The target was a BAG domain-containing protein.

Target sequence: MDRRGWIYSAAVLAILSTGSVYYIIQEDKNVKRRKHAKAAERHALRQLLEINNDRLAIDKDIEKASQLTSETDKKQREYLLAKTNEMLLRLLERLDAIHPQSAILGELHRDQPATDYESSLMEGIKHKKKRLIKKIESDFARVDQLTKRVQ

Starting minibinder sequence: DPPTFSHRLFRAAQRLKAGGMSPEDLAIYEIYREAYLRYLVDGTETDADVEIIADMERAQRRVLRANAAR

Nothing reported here was measured; every structure and outcome was computed.

## Variant 1: positions 11, 41 and 42

With p.Arg11Lys, p.Val41Thr and p.Asp42Asn swapped in, the starting design became a far weaker predicted binder. Its Arg11 had hydrogen-bonded to target Asn85, lain against Leu89 and Phe140, and formed a salt bridge with Asp144. Binder Val41 had rested on target Lys126 and Lys130, while binder Asp42 only grazed the surface. The variant could not be placed reliably on the target. Lysine lacks arginine's branched hydrogen-bonding head, which may have mattered, but no mutation could be singled out. The starting design remained the running best.

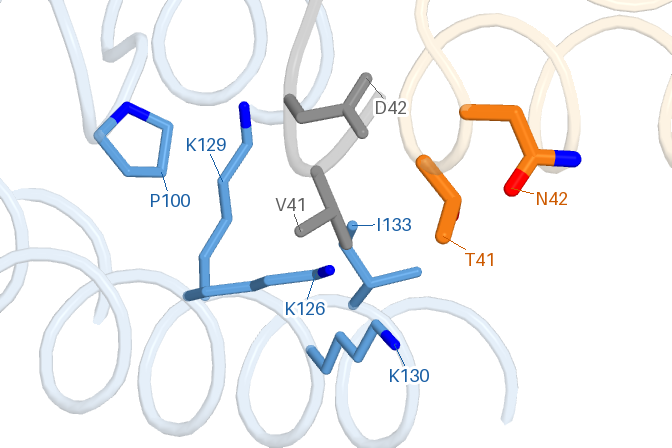
Binder mutations p.Val41Thr and p.Asp42Asn, with old side chains in gray, new ones in orange, and target residues including Lys126, Lys129 and Lys130 in blue. Each close-up shows one of several predicted models, with close polar atoms joined by dashes; the description keeps to bonds found in a majority of the models.

## Variant 2: position 40

Introduced into the running best, p.Leu40Trp severely impaired predicted binding. Leu40, on the binder's second helix, had fitted against target Asp96 and Ile133, with its backbone hydrogen-bonded to Lys129. No dependable complex emerged with tryptophan, whose large ring was probably too bulky for this site.

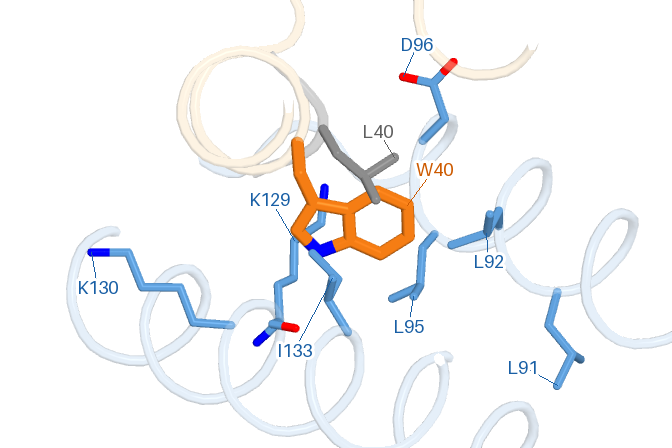
Mutation p.Leu40Trp overlaid on the earlier pose, with target Leu95, Asp96, Lys129 and Ile133.

## Variant 3: position 40

Given p.Leu40Ser, predicted binding dropped. Serine kept the backbone hydrogen bond to target Lys129 but gave up the packing on Asp96 and Ile133. Binder Tyr39 also lost its hold on target Asp96, and binder Arg8 left target Leu89, although binder Arg33 gained packing on target Glu137. Together with the tryptophan result, this suggested a need for a medium-sized hydrophobic side chain.

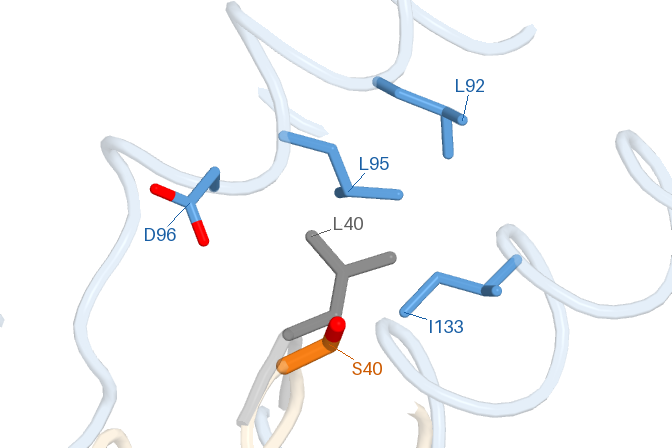
Mutation p.Leu40Ser beside target Leu92, Leu95, Asp96 and Ile133.

## Variant 4: position 7

Predicted affinity after p.His7Lys was greatly reduced. His7, on the binder's first helix, had sat against target Leu92, Glu93 and Asp96 and hydrogen-bonded to Asp96. Although lysine complements these acids in charge, the variant had no well-defined binding position. The compact imidazole ring may have supplied a fit that a flexible chain could not.

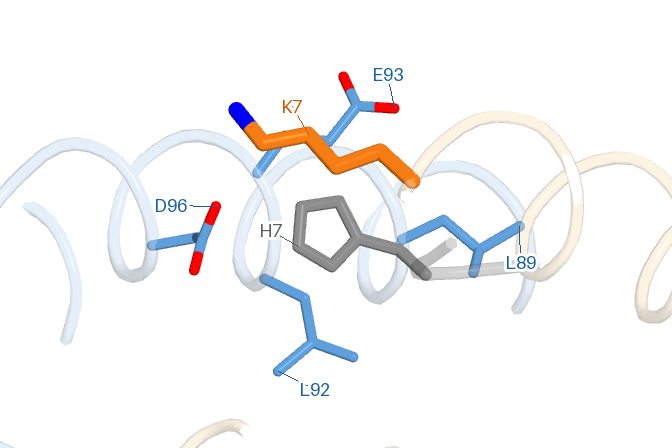
Mutation p.His7Lys with target Leu89, Leu92, Glu93 and Asp96.

## Variant 5: positions 10, 15 and 41

Swapping in p.Phe10Ala, p.Arg15Tyr and p.Val41Trp gave a much weaker predicted binder. Binder Phe10 had covered target Leu92 and Glu137, binder Arg15 had paired with target Asp144, and binder Val41 had leaned on target Lys126 and Lys130. The new complex was too uncertain to interpret. Lost aromatic surface, lost charge and added bulk were all plausible causes, and they could not be separated.

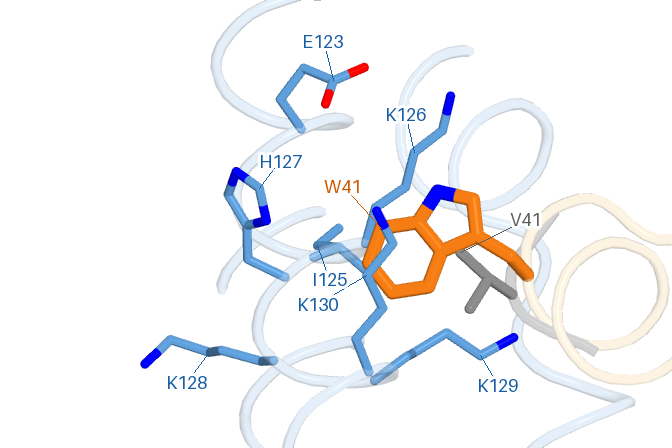
Mutation p.Val41Trp overlaid on the earlier pose, near target Lys126, Lys129 and Lys130.

## Variant 6: position 33

Placed in the running best, p.Arg33Met strongly impaired modelled binding. Binder Arg33 had formed a salt bridge with target Glu137, whereas the uncharged methionine found no lasting partner. Binder Phe10 shifted from target Glu137 to Phe140, and hydrogen bonds disappeared between binder His7 and target Asp96 and between binder Gln14 and the target's Glu137 backbone. The salt bridge therefore seemed to help align the first helix as well.

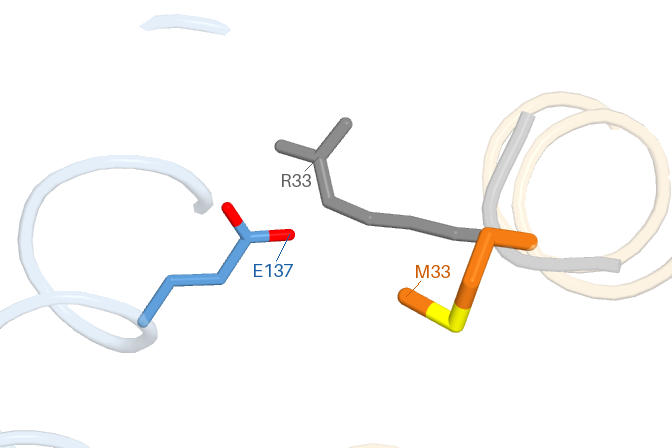
Mutation p.Arg33Met beside target Glu137.

## Variant 7: position 7

Computed binding fell sharply with p.His7Arg. The binder histidine's packing and hydrogen bond at target Asp96 gave way to an unresolved arrangement. Since lysine had behaved likewise, size and hydrogen-bond geometry appeared to count for more here than positive charge.

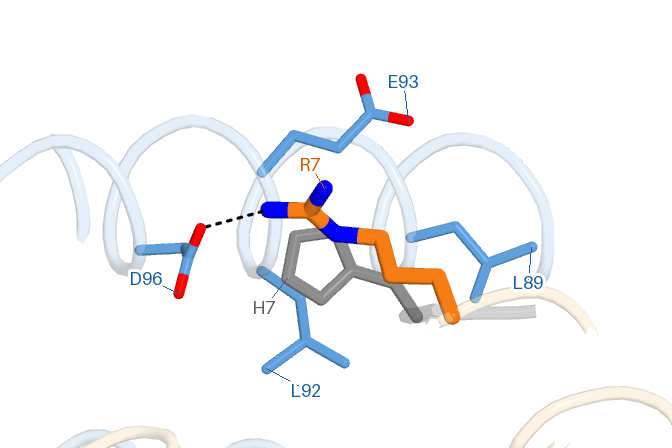
Mutation p.His7Arg with target Leu89, Leu92, Glu93 and Asp96.

## Variant 8: position 8

Expected affinity after p.Arg8Phe was much reduced. Binder Arg8 had combined a salt bridge to target Glu86 with packing on Leu89, and the variant yielded no trustworthy complex. Phenylalanine could in principle cover a leucine but cannot pair with a carboxylate, which pointed to the charge as important.

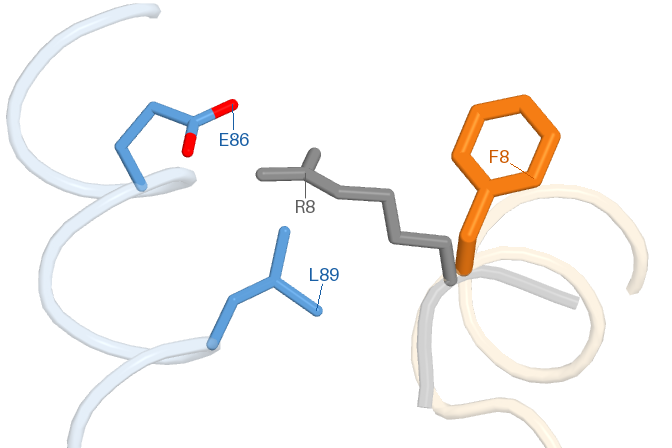
Mutation p.Arg8Phe overlaid on the earlier pose, with target Glu86 and Leu89.

## Variant 9: position 42

With p.Asp42His, the design ended up a far weaker predicted binder. Binder Asp42 had only brushed target His99, Pro100 and Lys126, yet its replacement left the binding position uncertain. Such light contacts did not explain the loss, although a negative charge may be useful near the target's lysines.

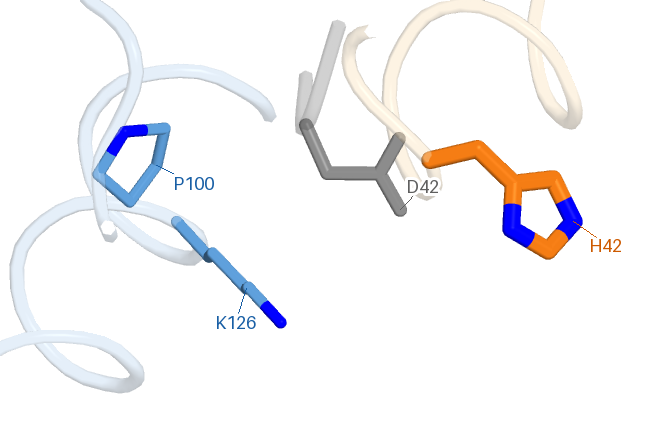
Mutation p.Asp42His overlaid on the earlier pose, with target Pro100 and Lys126.

## Variant 10: position 39

Swapped into the running best, still the starting design, p.Tyr39His boosted predicted binding. Binder Tyr39 had packed against target Asp96 and hydrogen-bonded to it, while the smaller histidine scarcely reached it. The contacts alone thus did not account for the gain. One possibility was reduced crowding around target Asp96, which binder His7 and Leu40 also engaged. This variant became the running best.

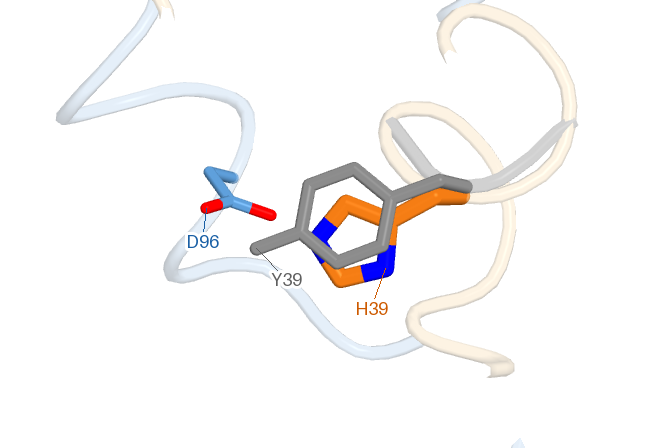
Mutation p.Tyr39His beside target Asp96.

## Variant 11: positions 52, 56 and 57

Given p.Ile52Leu, p.Met56Ala and p.Glu57Val, modelled binding dropped. All lay on the binder's third helix, without persistent target contact before or after. A salt bridge appeared between binder Asp42 and target Lys126 but evidently did not compensate. Altered packing within the binder was a possible cause, attributable to no single mutation.

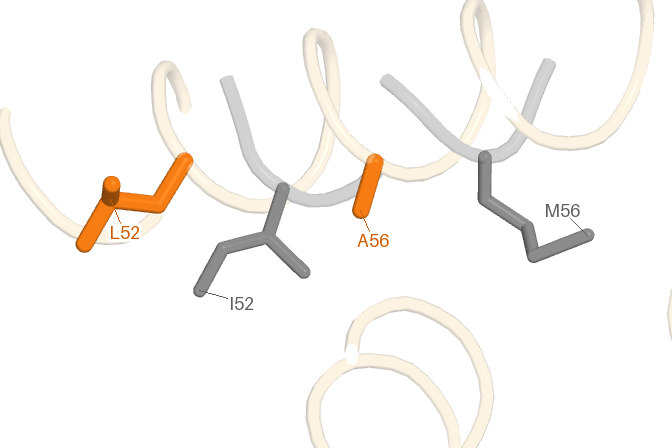
Mutations p.Ile52Leu and p.Met56Ala, with the old binder overlaid on the new pose and no target residue near enough to draw.

## Variant 12: position 56

Predicted affinity after p.Met56Ala alone was greatly reduced. Binder Met56 had no stable contact with the target, yet the alanine variant could not be positioned with confidence. The long hydrophobic side chain may have supported the binder's fold. The milder loss in variant 11 suggested that the accompanying mutations had partly offset its removal.

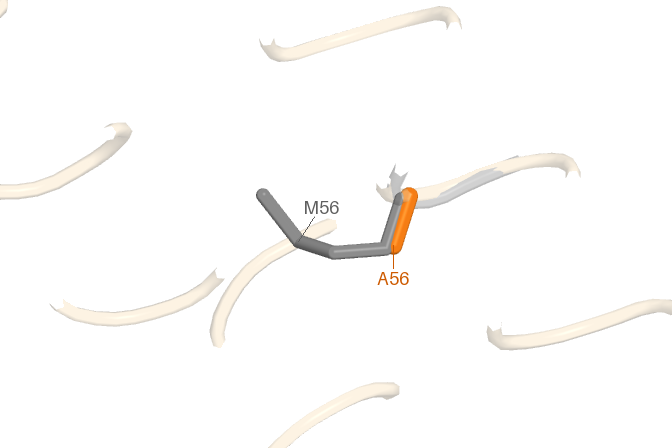
Mutation p.Met56Ala overlaid on the earlier pose, with no target residue in drawing range.

## Variant 13: position 66

Swapping in p.Ala66Glu produced a much weaker predicted binder. Ala66, late in the binder's third helix, had not steadily engaged the target, and glutamate left the complex poorly defined. The contacts offered no explanation, though the larger, charged side chain might have disturbed the binder itself.

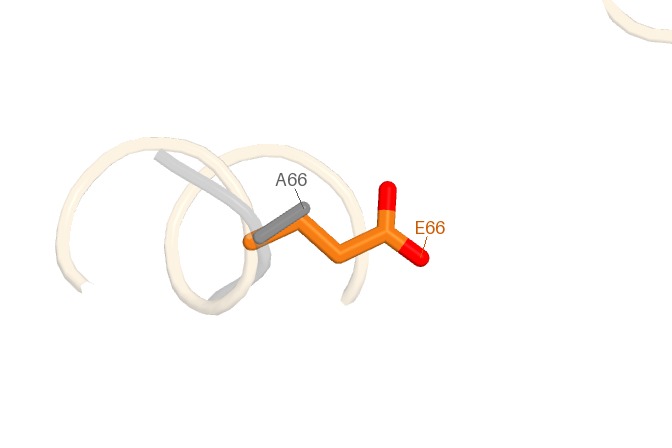
Mutation p.Ala66Glu overlaid on the earlier pose, with no target residue close enough to show.

## Variant 14: position 15

Introduced into the running best, p.Arg15Gln severely impaired computed binding. Binder Arg15 had formed a salt bridge with target Asp144, and no reliable arrangement was found without it. Glutamine is polar but shorter and neutral, so the position probably required charge, reach or both.

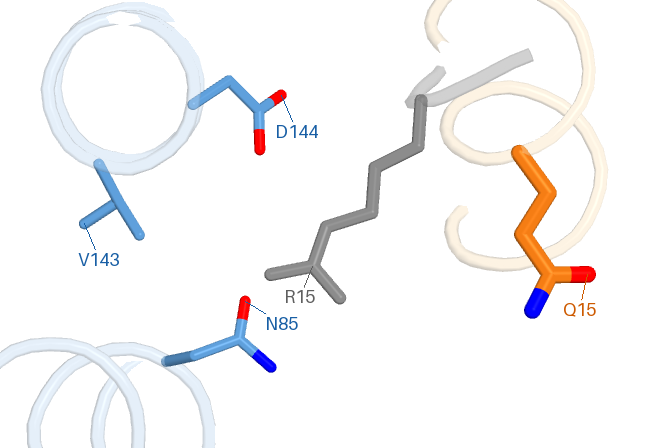
Mutation p.Arg15Gln overlaid on the earlier pose, with target Asn85, Val143 and Asp144.

## Variant 15: positions 18, 45 and 46

With p.Ala18Arg, p.Glu45Met and p.Thr46Leu, predicted binding rose. Binder Ala18 had made a backbone hydrogen bond to target Lys148. Arginine instead lay across target Ala141 and Asp144 and formed a salt bridge with the latter, joining binder Arg11 and Arg15 around that acid. Binder loop positions 45 and 46 made no sustained target contact in either form. The new arginine was the likeliest contributor, but it was not tested alone. All three mutations joined p.Tyr39His in the running best.

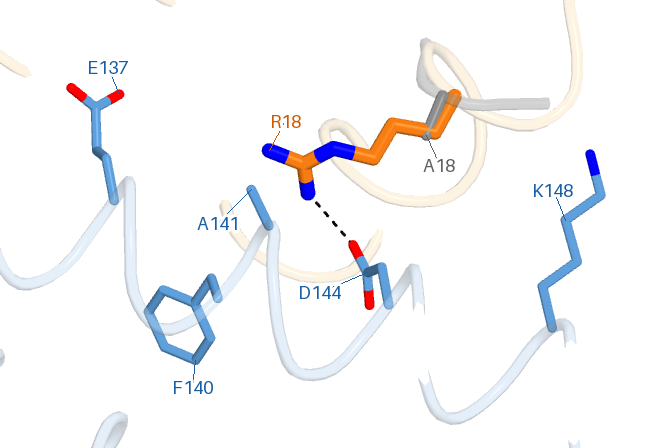
Mutation p.Ala18Arg with target Glu137, Phe140, Ala141, Asp144 and Lys148.

## Variant 16: positions 15, 31 and 50

Modelled affinity after p.Arg15Gln, p.Ile31Arg and p.Val50Ala was much reduced. Binder position 15 lost its salt bridge to target Asp144 and gained nothing lasting in return, while binder positions 31 and 50 stayed outside the interface. The result agreed with variant 14 and suggested that binder Arg18 could not stand in for Arg15, although the other mutations may also have contributed.

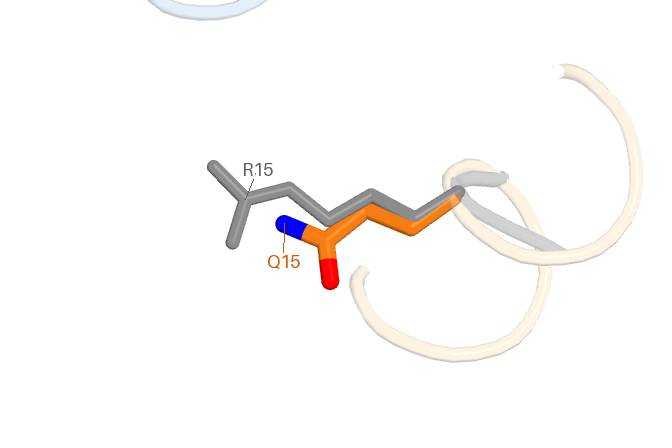
Mutation p.Arg15Gln, with the old binder overlaid on the new pose and no target residue in drawing range.

## Variant 17: positions 21, 54 and 56

Carrying p.Met21Leu, p.Ala54Leu and p.Met56Ala, the design became a far weaker predicted binder. None of these binder positions held a steady target contact before or after, yet the binder sat differently on the target. An indirect effect through the fold seemed plausible, consistent with the other losses involving p.Met56Ala.

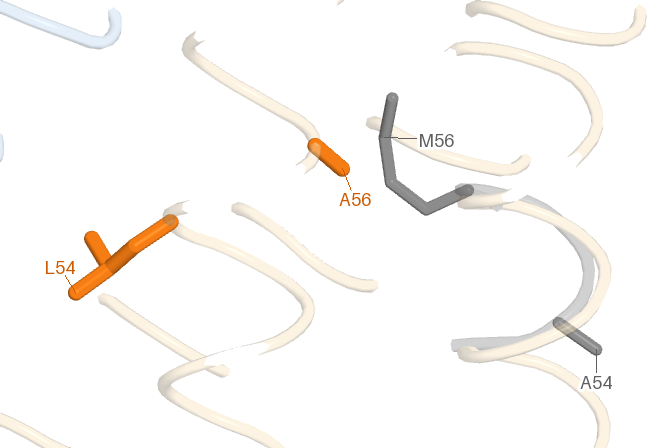
Mutations p.Ala54Leu and p.Met56Ala, with the old binder overlaid on the new pose and no target residue near enough to draw.

## Variant 18: position 41

Swapped into the running best, p.Val41Gln greatly impaired predicted binding. Binder Val41 had packed against target Lys126 and Lys130, with a backbone hydrogen bond to Lys129. The variant bound in a different arrangement, in which glutamine merely skimmed target Tyr79. Lysines have hydrocarbon stems, which a compact nonpolar valine probably suited better than a longer amide.

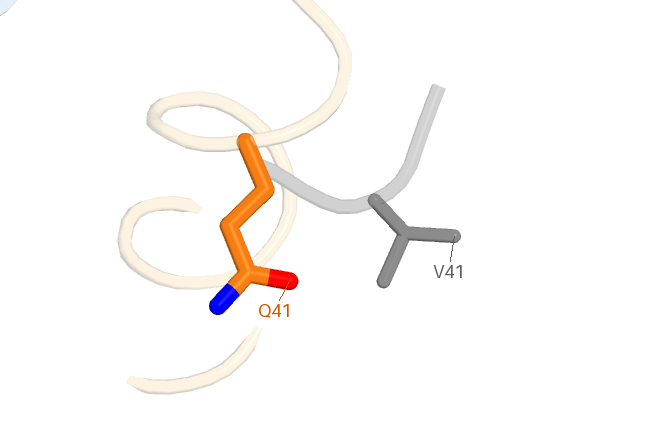
Mutation p.Val41Gln, with the old binder overlaid on the new pose and no target residue close enough to show.

## The final design and the target's preferences

The best design overall was variant 15, carrying p.Ala18Arg, p.Tyr39His, p.Glu45Met and p.Thr46Leu. Its predicted binding far exceeded that of the starting design, and its interface was modelled with confidence.

Final sequence: DPPTFSHRLFRAAQRLKRGGMSPEDLAIYEIYREAYLRHLVDGTMLDADVEIIADMERAQRRVLRANAAR

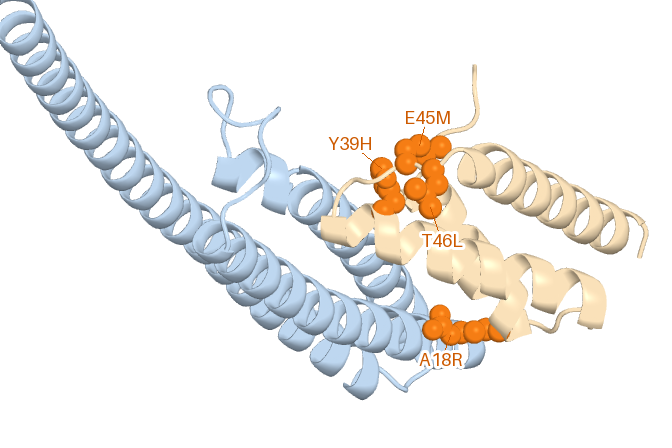
The whole final complex, with the target in pale blue, the binder in pale orange and side chains differing from the start as orange spheres.

The predictions favored a binder that met the target's acids with arginines: Arg8 at target Glu86, Arg33 at target Glu137, and Arg11, Arg15 and Arg18 around target Asp144. Between these charges, binder Phe10 covered target Leu92, and binder Arg11 lay on target Leu89 and Phe140. Elsewhere, fit appeared decisive. The preferred binder residues were histidine at 7 against target Asp96, leucine at 40 against target Leu95, Asp96 and Ile133, and valine at 41 against target Lys126 and Lys130, with the backbone at both 40 and 41 bonded to target Lys129. Histidine was preferred to tyrosine at binder position 39.

The predictions disfavored neutral replacements for binder Arg8, Arg15 or Arg33, long basic side chains at 7, a much larger or a small polar residue at 40, and glutamine at 41. They also favored keeping binder Asp42, Met56 and Ala66, whose tested replacements were costly despite little or no contact with the target.